# Minibinder variants against bacterial L-rhamnose mutarotase

Target, L-rhamnose mutarotase: MPRYCLALDLKDDPQLIEKYKQHHALENFWPEINRNIRRAGVLDMEIYLFGNRMFMIMEVDDTFSFERMNEINQDPKSVEWEDLMWGFQQAVPGTRPGEKWAPMERVFKLP

Starting binder: GKPLTPSQEARLKDGEKEFELAKAEAKEMKDPKELEEYKKMFIFNNSSEATGHLAKAFAKVADPLIAELKAQQ

Predicted complex (target, then binder):
């Protein structure tokens, strides 16, 4: 089961960080976004936070690609969600221009 | 057709700045596999209504560069 590990920072503002977390609490999370993530072939997704740095791990099925996820994310509700999220987010320092959710290098896997 | 919201305007402004930098970065890259991955991630991160045209424009810049690098190998 393929996994993708991506990094992204939040703007380093405690009020913005708290609001970001509130948007992801299950009672506040938009059901349309959940459906679109699953339609893209994502079987599971978790986001972890340390300070203002986030780590996303997602497990995908064999239908997943970033191209397919992008096509599904053209849905107006996904566009609205991404625009909302943009206000909380910033690139990790050193990230290549335009790679906001940035792919991480695996440097070790237990044999 | 709707006017962009203030959040979308901020995203577009950031995206335009990043797009110019991304073009400069792509022109300096030497590994066609690395540039293919960069193009893919740029498009993924710029698929919104506000910046979707930048993703298309970046592909038009990156694709000939990738082809040129492959021809040099």
């Amino acid at each position: 089961m393929p996994r993708y590990c991506l990094a992204l920072d939040l703007k380093d503002d405690p009020q913005l960080i708290e609001k970001y977390k509130q948007h992801h609490a299950l009672e506040n999370f938009w059901p349309e976004i959940n459906r679109n993530i699953r339609r893209a072939g994502v079987l599971d997704m978790e986001i972890y936070l340390f300070g203002n740095r986030m780590f996303m791990i997602m497990e995908v099925d064999d239908t997943f690609s970033f191209e397919r996820m992008n096509e599904i994310n053209q849905d107006p509700k996904s566009v609205e969600w991404e625009d909302l999220m943009w206000g909380f987010q910033q690139a990790v320092p050193g990230t290549r221009p335009g790679e906001k959710w940035a792919p991480m290098e695996r440097v070790f896997k237990l044999p | 057709g709707k006017p962009l919201t203030p959040s979308q305007e901020a995203r577009l402004k950031d995206g335009e700045k990043e797009f110019e930098l991304a073009k400069a970065e792509a022109k300096e890259m030497k590994d066609p596999k690395e540039l293919e991955e960069y193009k893919k991630m740029f498009i993924f991160n710029n698929s919104s209504e506000a910046t979707g045209h930048l993703a298309k424009a970046f592909a038009k810049v990156a694709d000939p560069l990738i082809a040129e690098l492959k021809a040099q190998q």

All structures and binding changes were computational predictions, not measurements.

## E25W/Y38L

The E25W/Y38L mutant's predicted affinity probably sank below that of the starting binder, which remained the parent sequence. Binder Glu25, in helix 1, had formed a salt bridge with target Arg96. Binder Tyr38, in helix 2, had rested against target Arg96 and Glu99 and hydrogen-bonded to the Pro97 backbone. The swaps removed both the charge and the hydroxyl, but the mutant could not be placed reliably, and neither swap could be blamed alone.

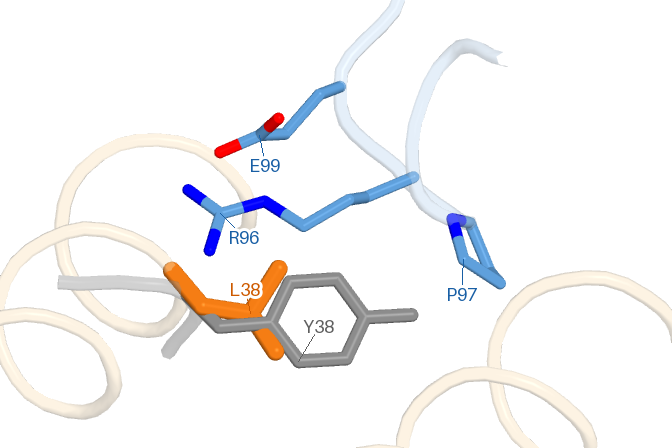
Y38L beside target Arg96, Pro97 and Glu99, with the old side chain gray, the new one orange and target residues blue. Dashes in these pictures mark polar contacts in a single prediction; the text follows the consensus of the predictions, so the two can differ.

## F42S

Model output for F42S indicated impaired binding, and the swap was dropped. Binder Phe42, in helix 2, had lain against target Gly98, whereas the serine mutant had no dependable binding geometry. Glycine leaves its backbone exposed to a flat ring, and serine was probably too small and polar to provide that cover.

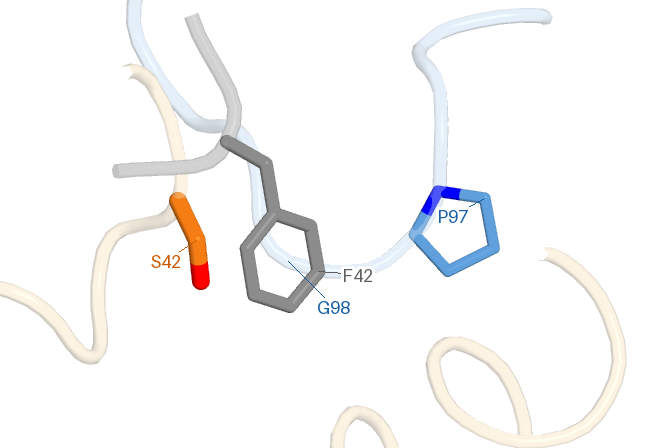
F42S beside target Pro97 and Gly98.

## L21N

L21N made predicted binding no different and was not retained. Both leucine and asparagine at this helix 1 position leaned on target Pro97, suggesting that the contact did not require a hydrophobic side chain.

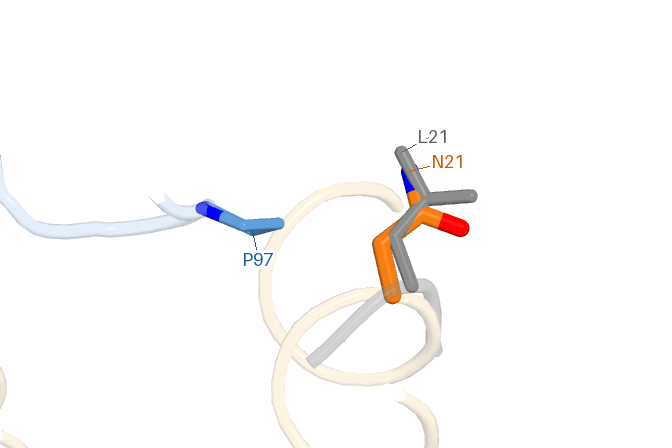
L21N beside target Pro97.

## I43H

With I43H, computed binding came out about equal to that of the parent sequence. Binder Ile43, in helix 2, had only grazed target Asn70, while histidine packed against it and added a hydrogen bond. That bond may merely have replaced bonds to water. Isoleucine stayed.

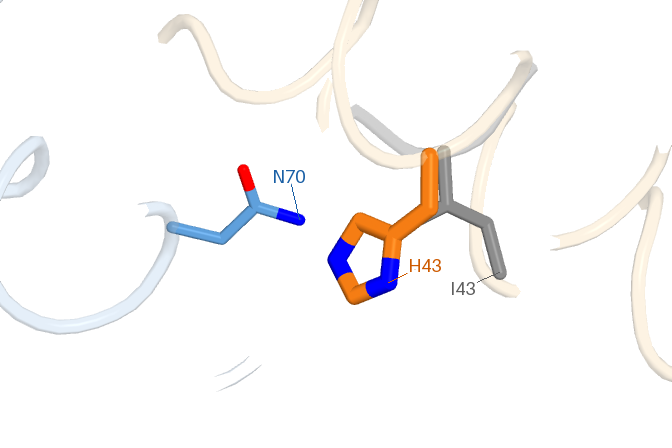
I43H beside target Asn70.

## E18Q

The prediction for E18Q was an improvement. Binder Glu18, in helix 1, had made marginal contact with target Pro97 and Gly98, whereas glutamine hydrogen-bonded to the Gly98 backbone. An amide can donate a hydrogen bond and is easier to bury than a carboxylate, which plausibly suited this loop. The backbone of binder Ile43 also gained a bond to target Asn70. The mutant became the parent sequence.

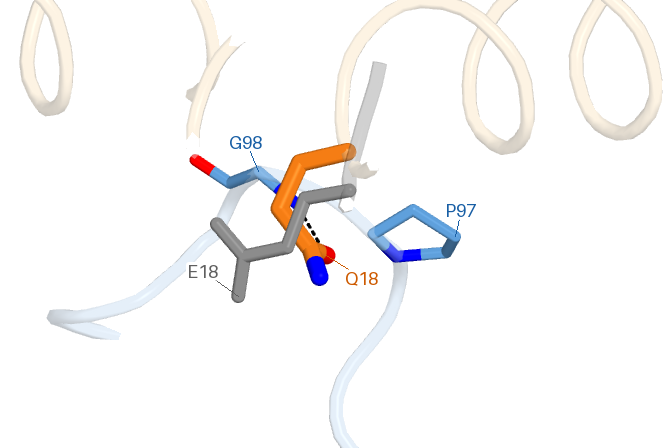
E18Q beside target Pro97 and Gly98.

## Q18L/K40T

The model suggested that Q18L/K40T left affinity where it was. Binder Leu18 traded the hydrogen bond for packing against target Pro97 and Gly98, and binder Thr40, in helix 2, met target Phe66 more fully than lysine had. This packing may have offset the losses, which included the binder's Glu25 salt bridge and Ile43 backbone bond. Neither swap was kept.

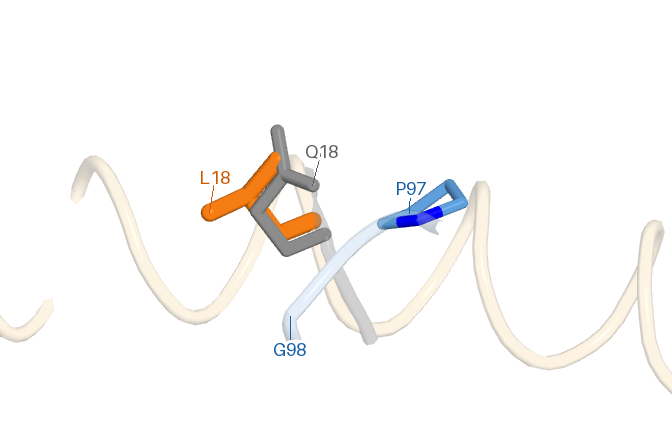
Q18L beside target Pro97 and Gly98.

## A22E

The A22E mutant's predicted affinity probably fell far below that of the parent sequence, so alanine stayed. Binder Ala22, in helix 1, had just reached target Pro97. The mutant gave no trustworthy complex, but glutamate may have been too large for the space beside this loop.

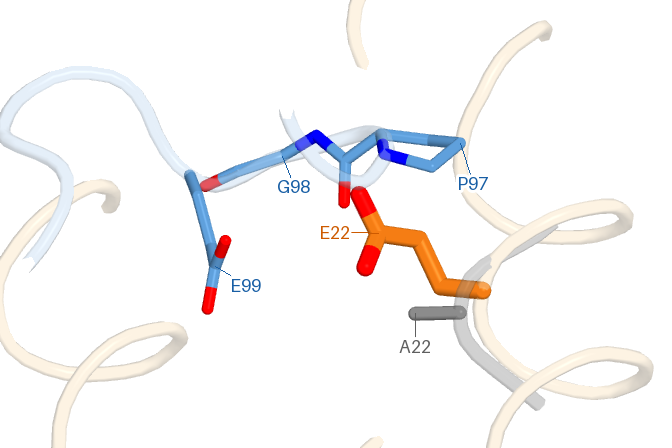
A22E beside target Pro97, Gly98 and Glu99.

## A10M/E34Q

Model output for A10M/E34Q showed essentially unaltered binding, and the pair was set aside. Binder Met10, in helix 1, touched target Trp86 as alanine had. Binder Gln34, in helix 2, stayed against target Arg96 but lost glutamate's salt bridge, which hinted that this bridge contributed little.

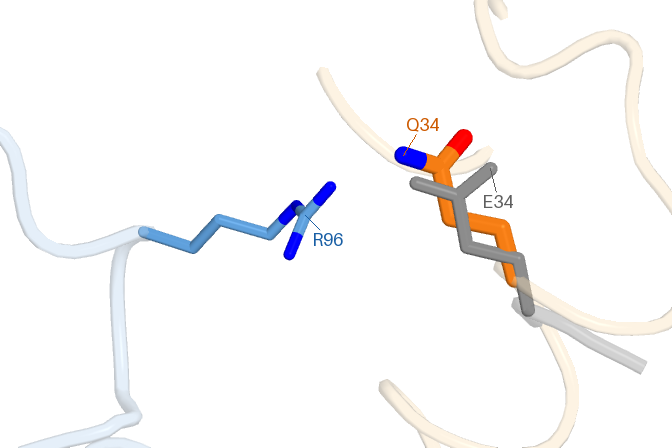
E34Q beside target Arg96.

## Y38R

Y38R made modelled binding weaker and was discarded. Binder Arg38 preserved tyrosine's contacts and added a salt bridge to target Glu99, but it also brought a positive charge close to target Arg96. Repulsion, or the loss of the aromatic ring, apparently outweighed both the bridge and extra packing by binder Gln18 and Ile43.

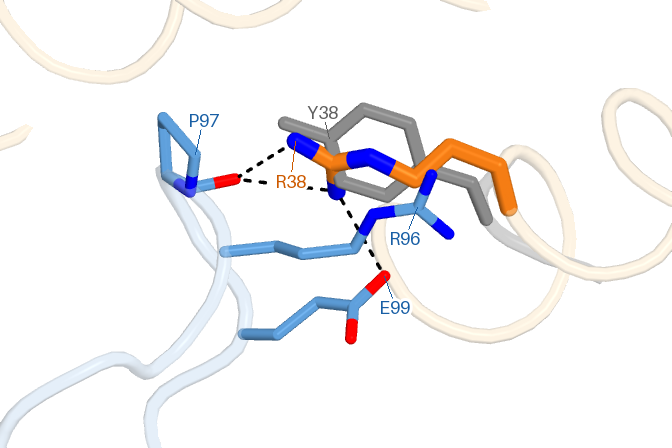
Y38R beside target Arg96, Pro97 and Glu99.

## E34K

With E34K, predicted binding came out level with the parent sequence, which was retained. Binder Lys34 gave up the salt bridge and packing with target Arg96 and found no stable partner. Tolerance of a charge reversal strengthened the inference that this bridge was dispensable.

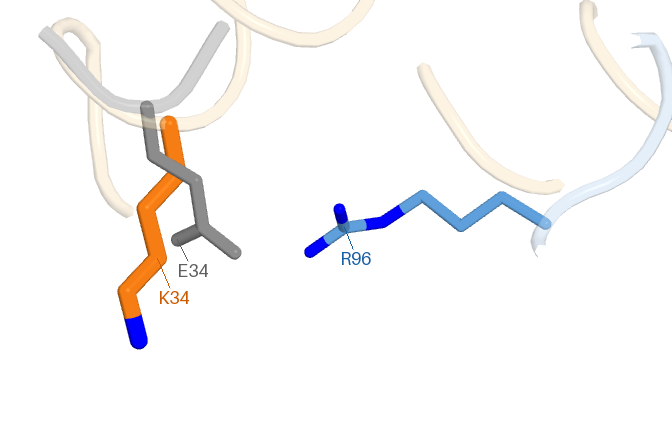
E34K beside target Arg96.

## A22I

In summary, A22I was a large predicted setback and was not kept. Binder Ala22 had lightly touched target Pro97, and the isoleucine mutant could not be positioned with confidence. Because a hydrophobic replacement fared as poorly as a charged one, size was the likeliest constraint.

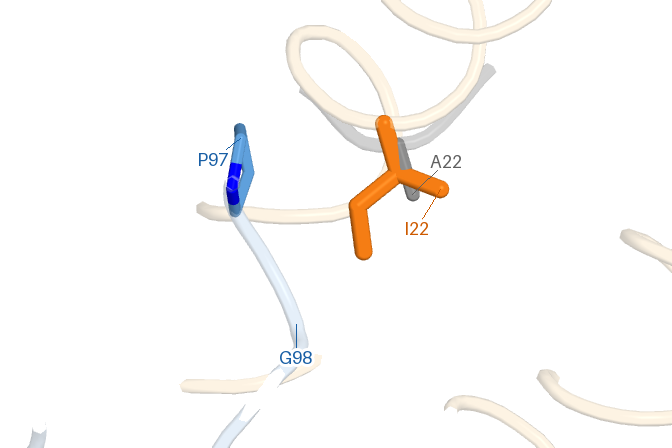
A22I beside target Pro97 and Gly98.

## A10I/K40L

The model suggested that A10I/K40L left affinity higher than before, and both swaps were carried forward. Binder Ile10 touched target Trp86 less than alanine had. Where binder Lys40 had skimmed target Phe66, leucine packed against Phe66 and Glu67 and bonded through its backbone to Asn70. The binder also gained a backbone bond at Phe44 and lost those at Ile43 and Ser47. Better nonpolar packing at position 40 was a plausible cause, although neither swap was tested alone.

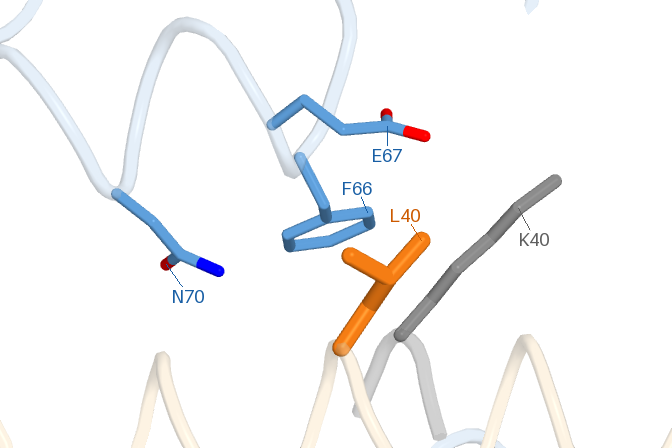
K40L beside target Phe66, Glu67 and Asn70.

## S7Q/A50P

The S7Q/A50P mutant's computed affinity probably rose above that of the parent sequence, which it replaced. Binder Ser7, in helix 1, had brushed target Trp86, whereas glutamine lay against target Asp83 and hydrogen-bonded to its side chain and backbone. In the binder's loop, Ala50 had lacked a steady contact, and proline only just reached target Val79. Elsewhere, binder Arg11, Ile43 and Phe44 gained packing, while Arg11 and Leu40 lost hydrogen bonds and Leu40 no longer met target Glu67.

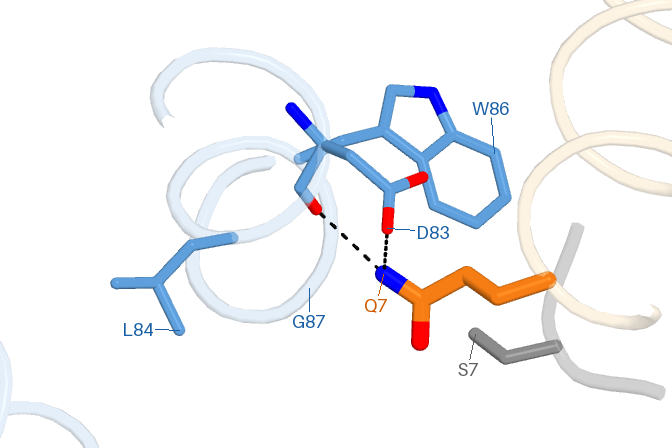
S7Q beside target Asp83, Leu84, Trp86 and Gly87.

## Q7S

Model output for the Q7S reversion indicated unaltered binding, so Gln7 stayed. Binder Ser7 still hydrogen-bonded to target Asp83 but lacked glutamine's backbone bond and packing. This pointed to Pro50 as the main source of the preceding gain. Its slight contact did not explain that effect, though proline may have stiffened the loop.

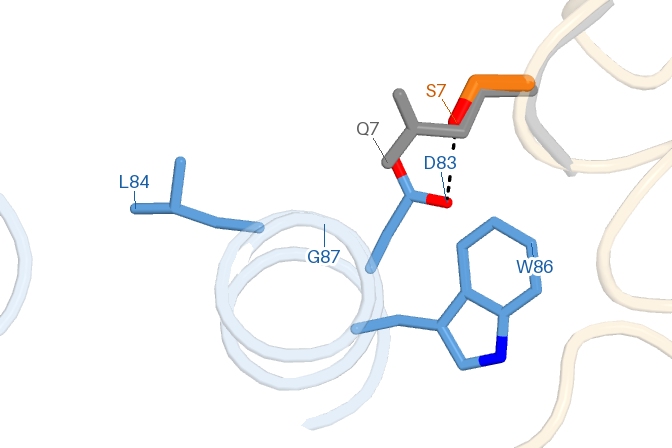
Q7S beside target Asp83, Leu84, Trp86 and Gly87.

## L40H

L40H made predicted binding stronger and entered the parent sequence. Binder His40 sat against target Phe66 as leucine had, and binder Ile43 gained packing with target Asn70. A favorable ring-to-ring interaction was possible, but the similar contacts left the cause uncertain.

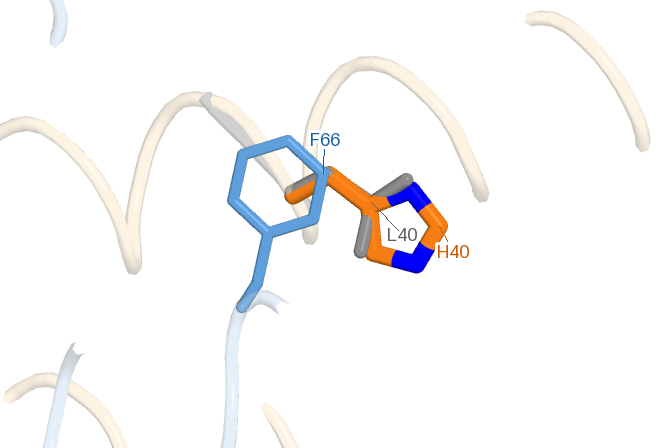
L40H beside target Phe66.

## F44V

With F44V, modelled binding came out weaker than for the parent sequence. Binder Phe44, in helix 2, had filled a pocket lined by target Leu6, Met58, Phe66, Met69 and Trp101. Valine reached only Phe66 and Met69, probably leaving the deeper part empty. Phenylalanine was retained.

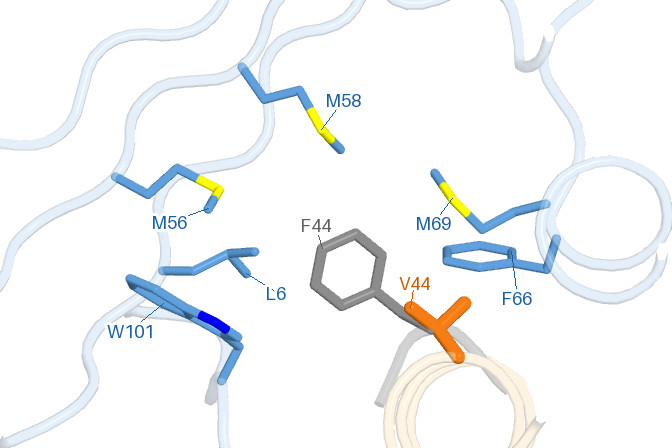
F44V among target Leu6, Met56, Met58, Phe66, Met69 and Trp101.

## S47Q

The computed result for S47Q was a large setback, and serine stayed. In the binder's loop, Ser47 had nestled against target Asn70 and Asn73, with a backbone bond to Gln74. Glutamine added contact with target Met69 and hydrogen bonds to Asn70 and Asn73. However, binder Asn46 and Ser48 lost their bonds to the target backbone at Gly98 and Asn73, respectively, suggesting that the longer side chain displaced its neighbors.

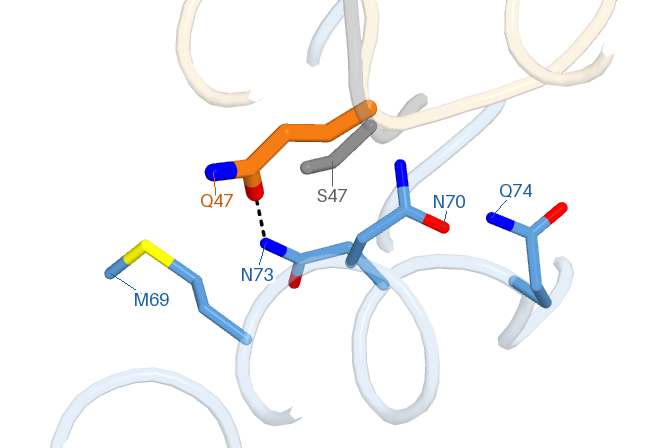
S47Q beside target Met69, Asn70, Asn73 and Gln74.

## S7Q/A10I/E18Q/K40H/A50P

The best design combined these swaps. It had a confidently modelled interface and was predicted to bind far better than the starting binder.

Final binder: GKPLTPQQEIRLKDGEKQFELAKAEAKEMKDPKELEEYKHMFIFNNSSEPTGHLAKAFAKVADPLIAELKAQQ

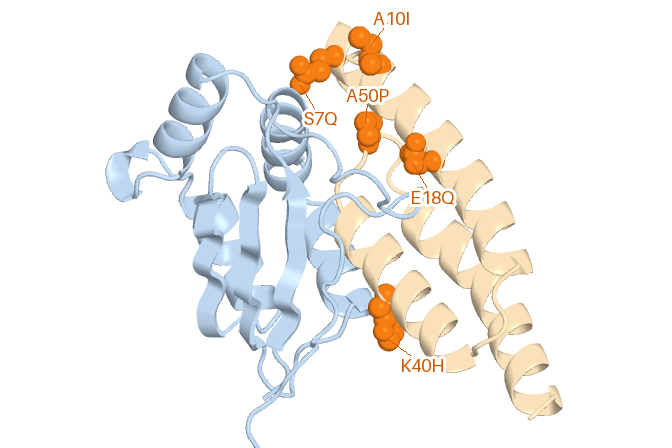
The final complex, with the target pale blue, the binder pale orange and the side chains changed by S7Q/A10I/E18Q/K40H/A50P as orange spheres.

The predictions favored aromatic residues along binder helix 2: Phe44 in the hydrophobic pocket, Phe42 over target Gly98, Tyr38 beside target Arg96 and His40 against target Phe66. They also favored a neutral amide at binder position 18, bonding to the target backbone as binder Asn45 and Asn46 did, and probably proline at position 50. Binder positions 7, 21, 34 and 43 tolerated the swaps tried.

The changes to avoid in the binder, according to the predictions, were enlarging Ala22 or Ser47, shrinking Phe42 or Phe44, and placing a positive charge at position 38, close to target Arg96.